# Shaping a minibinder against a DinB family protein

The starting design is a 63-residue minibinder with three helices, modelled against a DinB family protein from a Chloroflexota bacterium. All structures and binding outcomes here are computed, and none has been tested by experiment.

Target sequence: MAADPRSLGETLLRFYKLAHERLLKAAEDLPPEEFAWSAGPSLHSVAWQLWHAARWDDVFASYFHRALAKDPRAQVWDRESLADRWSLASESMGRRDTGTEMSDEAAEEMRFPAQEKVLGYARLAFAYVEEAITLIPDDELLTVAKDDPDGDTKIDNVLIYLEHLSRHLGMIESIRGLQKTKSKGERESLEDR

Starting design: MFLTREDYMKLSKEEKKEFEDEIDREIEERAEEMKASGEYSDEEIQADVAEAKLNEMKYLAYM

The binder's third helix lies against a largely nonpolar target surface that includes Trp56, Tyr63, Phe64 and Ile160. On one side, the binder's second helix meets target Arg95 and Arg96. On the other, its N-terminus and third helix touch an aspartate-rich target loop running from Lys146 to Asp152.

## The face of helix 3

The first variant changes lysine 58 to phenylalanine. The lysine forms salt bridges with target Asp148 and Asp152 and rests on Ile160. The substitution leaves predicted binding about unchanged. The ring packs against target Asp156, Asn157 and Ile160, perhaps making up for the lost charge pairs. The starting design is retained.

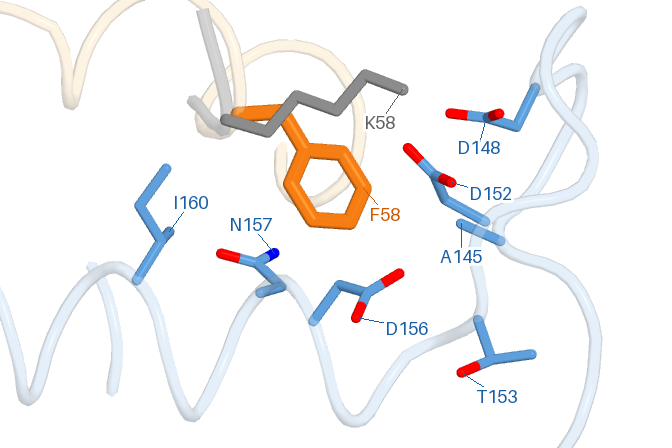
Lysine 58 to phenylalanine near target Asp148, Asp152 and Ile160, with the old side chain gray, the new one orange and target residues blue. In every panel, a dashed line is a polar contact in that particular model; the description keeps to bonds found in a majority of the models.

The next changes alanine 50 to leucine and lysine 53 to phenylalanine. The alanine touches target Tyr63, Arg66 and Ala67, while the lysine lies on Tyr63 near Arg96. Under this pair, predicted binding is worse, and the variant is dropped. Leu50 reaches target Phe64, Ala67 and Leu68, and Phe53 meets Tyr63 and Arg66. The added bulk may displace the helix, since binder Asn55 loses its hydrogen bond to target Asp148.

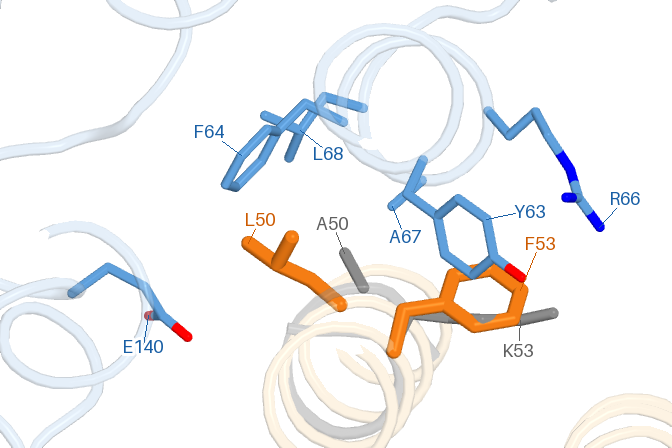
Alanine 50 to leucine and lysine 53 to phenylalanine near target Tyr63, Phe64 and Arg66, with the old binder overlaid on the new pose.

Another variant changes lysine 58 to leucine and tyrosine 62 to leucine. Both original residues touch target Ile160, and the lysine also holds its two salt bridges. Modelled binding is impaired, so neither is kept. Leu58 packs against target Asn157, Ile160 and Tyr161, but Leu62 finds no lasting contact. Giving up the charge pairs and the tyrosine's packing together may cost more than one leucine recovers.

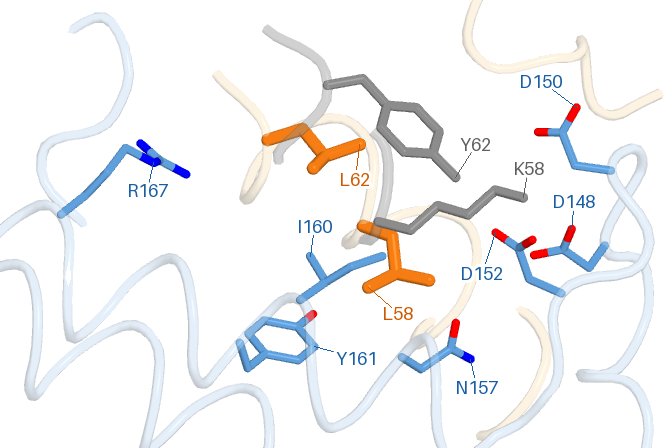
Lysine 58 to leucine and tyrosine 62 to leucine near target Asp148, Asp152, Ile160 and Tyr161.

## The flanks of the interface

Glutamate 20 to leucine is combined with alanine 50 to asparagine. The glutamate pairs with target Arg95, and the alanine sits by Tyr63, Arg66 and Ala67. The combination helps predicted binding and becomes the best design so far. Leu20 only grazes target Arg95 and Glu101, while Asn50 packs on Tyr63. Binder Asp21 now pairs with Arg95, so the glutamate may have been dispensable. This variant alone cannot divide the credit.

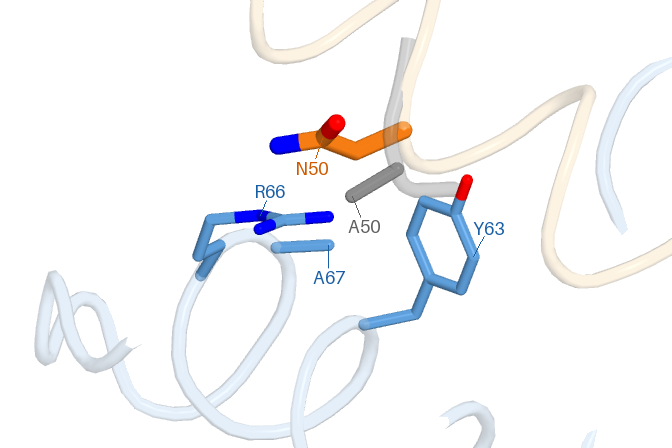
Alanine 50 to asparagine beside target Tyr63, Arg66 and Ala67.

On this background, asparagine 55 to lysine accompanies lysine 58 to tyrosine. The asparagine hydrogen-bonds to target Asp148 and the Lys146 backbone, and the lysine bridges Asp148 and Asp152. The pair leaves computed binding about the same and is set aside. Lys55 simply rests on target Asp148, and Tyr58 on Ile160. New links elsewhere, including a salt bridge from binder Arg5 to target Asp150, may offset the losses.

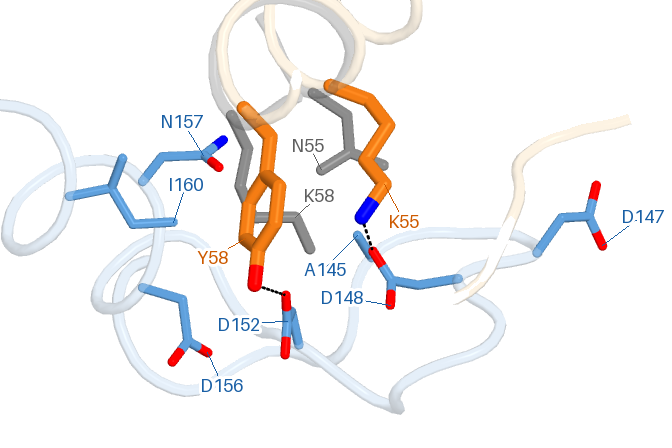
Asparagine 55 to lysine and lysine 58 to tyrosine near target Asp148, Asp152 and Ile160.

Aspartate 24 to serine replaces a residue that now forms a salt bridge with target Arg95. Under this substitution, predicted binding is essentially unaffected, and the aspartate stays. The serine hardly reaches the arginine, but binder Asp21 still pairs with it, which may make a second acidic partner unnecessary.

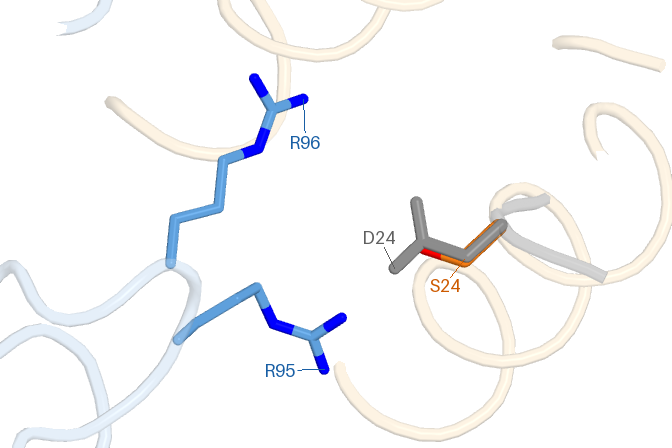
Aspartate 24 to serine beside target Arg95 and Arg96.

The next variant changes leucine 60 to tyrosine and tyrosine 62 to leucine. Leu60 lies on target Trp56 and Arg95, and Tyr62 on Ile160. Modelled binding is preserved, with no gain to carry forward. Tyr60 adds packing and a hydrogen bond to target Arg96, while Leu62 this time keeps hold of Ile160. Either both substitutions are neutral or their effects cancel.

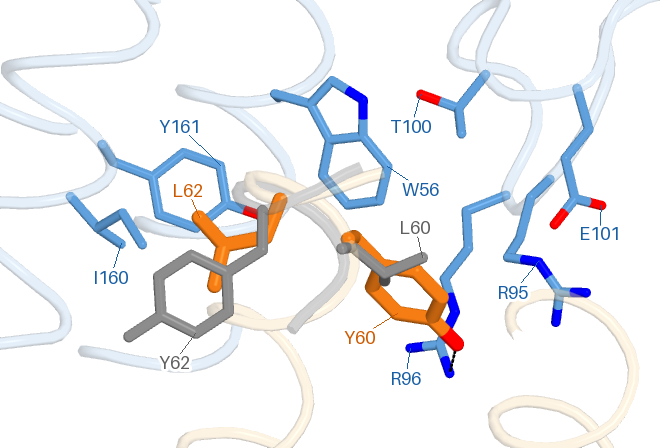
Leucine 60 to tyrosine and tyrosine 62 to leucine near target Trp56, Arg95, Arg96 and Ile160.

Alanine 52 to serine is then paired with leucine 60 to glutamine. The alanine just brushes target Lys146, and the leucine covers Trp56 and Arg95. The pair neither helps nor hurts predicted binding and is not adopted. Ser52 settles against target Lys146, while Gln60 keeps the leucine's contacts and hydrogen-bonds to Arg96. That bond may only repay the cost of taking a polar group out of water.

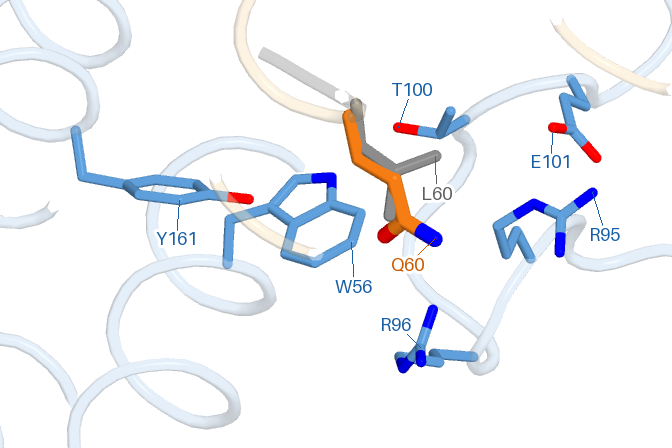
Leucine 60 to glutamine among target Trp56, Arg95 and Arg96.

## Around the target's arginine pair

Leucine 3 to phenylalanine comes with glutamate 56 to lysine. The leucine scarcely meets target Pro149, whereas the glutamate forms a salt bridge with Arg96. The substitutions greatly weaken predicted binding and are discarded. Phe3 remains peripheral, but Lys56 puts a positive charge beside target Arg96, and binder Asp24 loses its bridge to Arg95. Turning attraction into repulsion is the likelier cause, although it is not tested alone.

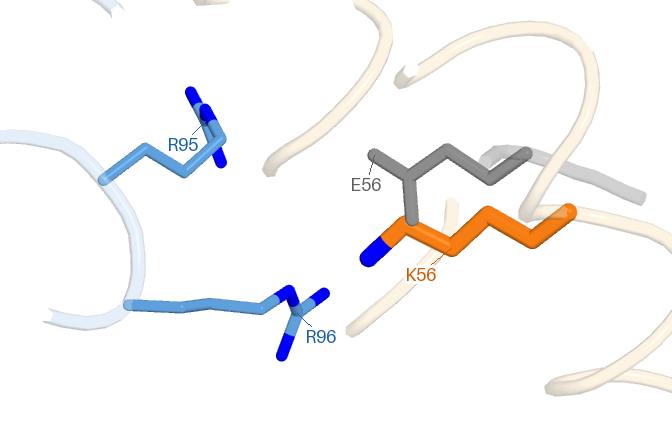
Glutamate 56 to lysine beside target Arg95 and Arg96.

Lysine 17 to isoleucine replaces a positive side chain lying close to target Arg95. Under this substitution, predicted binding is better, giving a new best design so far. Ile17 packs against target Glu101, and no other contacts change. The gain probably comes from removing repulsion while adding a little packing.

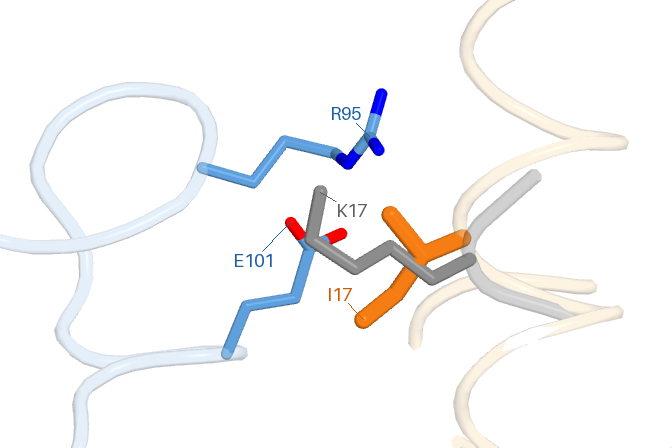
Lysine 17 to isoleucine near target Arg95 and Glu101.

The following variant changes glutamate 51 to histidine and methionine 57 to aspartate. The glutamate touches target Lys146 and pairs with Lys154, though it lies near Glu140. The methionine nestles among target Trp56, Val59, Phe60, Tyr63 and Tyr161. Computed binding is impaired, and both original residues stay. His51 makes no persistent contact. Asp57 bonds to target Tyr63 and Arg96 but loses Val59, Phe60 and Tyr161. A short, charged side chain probably suits this hydrophobic pocket poorly, although the lost bridge at binder position 51 may also matter.

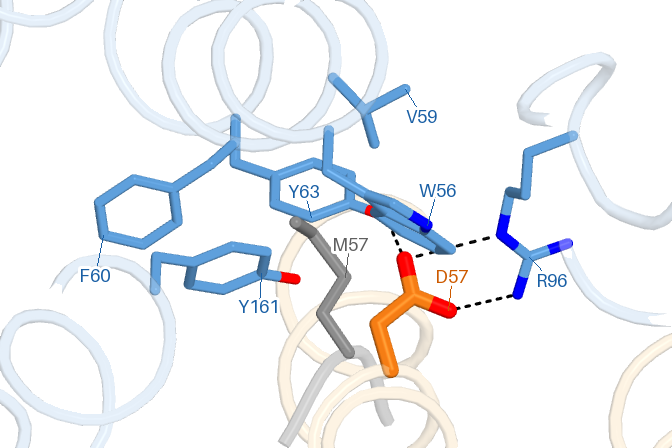
Methionine 57 to aspartate among target Trp56, Val59, Phe60, Tyr63, Arg96 and Tyr161.

Leucine 20 to glutamate restores the starting residue where the leucine only skims target Arg95 and Glu101. The reversal hurts predicted binding, so leucine remains. Glu20 regains its bridge to target Arg95, but binder Asp21 and Asp24 lose theirs, and Ile17 leaves target Glu101. The acids appear to compete for one arginine, which suggests that the leucine contributed to the earlier paired gain.

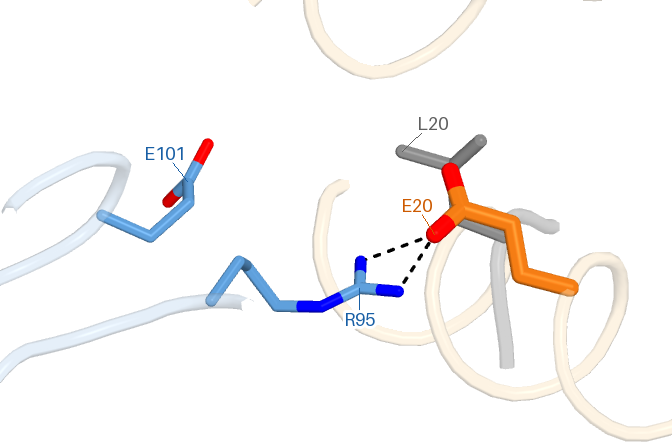
Leucine 20 to glutamate near target Arg95 and Glu101.

## Along helix 3

Leucine 54 to isoleucine is combined with leucine 60 to phenylalanine. Leu54 packs against target Phe60, Phe64 and Leu68, and Leu60 against target Trp56 and Arg95. The pair strengthens predicted binding and becomes the best design so far. Ile54 lies on target Tyr63 and Phe64, while the binder's new Phe60 spans target Trp56, Arg95 and Arg96. Aromatic rings pack well against tryptophan and arginine, but tyrosine brought no gain here in a different pairing, so the isoleucine may matter as much.

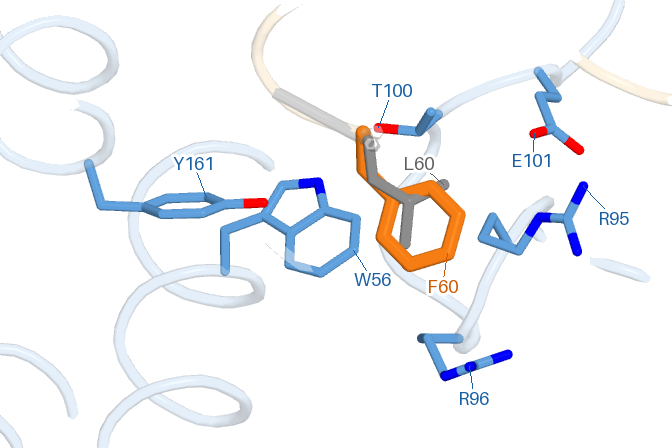
Leucine 60 to phenylalanine against target Trp56, Arg95 and Arg96.

Asparagine 55 to threonine alters a residue that touches target Ala145 and hydrogen-bonds to Asp148 and the Lys146 backbone. Under this substitution, modelled binding is little affected, and asparagine is retained. Thr55 keeps the backbone bond and packs on target Asp148, which may be enough to hold the loop.

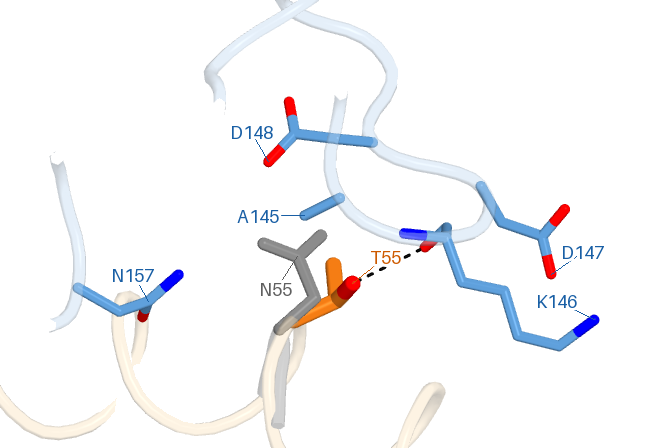
Asparagine 55 to threonine beside target Ala145, Lys146 and Asp148.

Glutamine 46 to aspartate changes a residue in only faint contact with target Arg66. Predicted binding is preserved, and the substitution is not taken up. Asp46 forms a salt bridge with the arginine, but a charge pair at the rim probably gains little over contact with water.

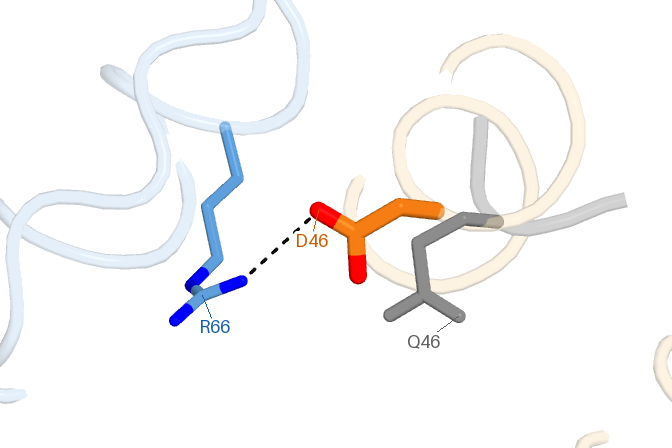
Glutamine 46 to aspartate beside target Arg66.

## The resulting design

The best design overall carries lysine 17 to isoleucine, glutamate 20 to leucine, alanine 50 to asparagine, leucine 54 to isoleucine and leucine 60 to phenylalanine. It is predicted to bind far better than the starting design, and its interface is modelled with confidence.

Final design: MFLTREDYMKLSKEEKIEFLDEIDREIEERAEEMKASGEYSDEEIQADVNEAKINEMKYFAYM

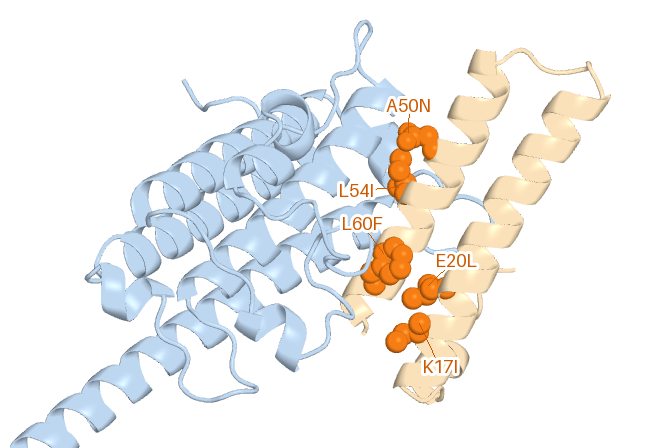
The whole final complex, with the target pale blue, the binder pale orange and side chains that differ from the start as orange spheres.

## What this target asks of a binder

The predictions favor a hydrophobic stripe on the binder's third helix. Ile54 covers target Tyr63 and Phe64, Met57 fills the pocket between target Trp56 and Tyr161, and binder Phe60 lies against target Trp56 and the two arginines.

Near target Arg95 and Arg96, they favor an acid at binder position 56, supported by Asp21 and Asp24, with nonpolar residues at 17 and 20. At the target's 146–152 loop, the binder's Glu51, Asn55 and Lys58 supply polar contacts, although threonine at 55 or phenylalanine at 58 is predicted to serve about equally well.

The predictions disfavor lysine beside the arginines and another acid at binder position 20. Paired substitutions also argue, less directly, against a charge at 57, added bulk at both 50 and 53, and leucines at both 58 and 62. An extra salt bridge does not by itself assure better predicted binding.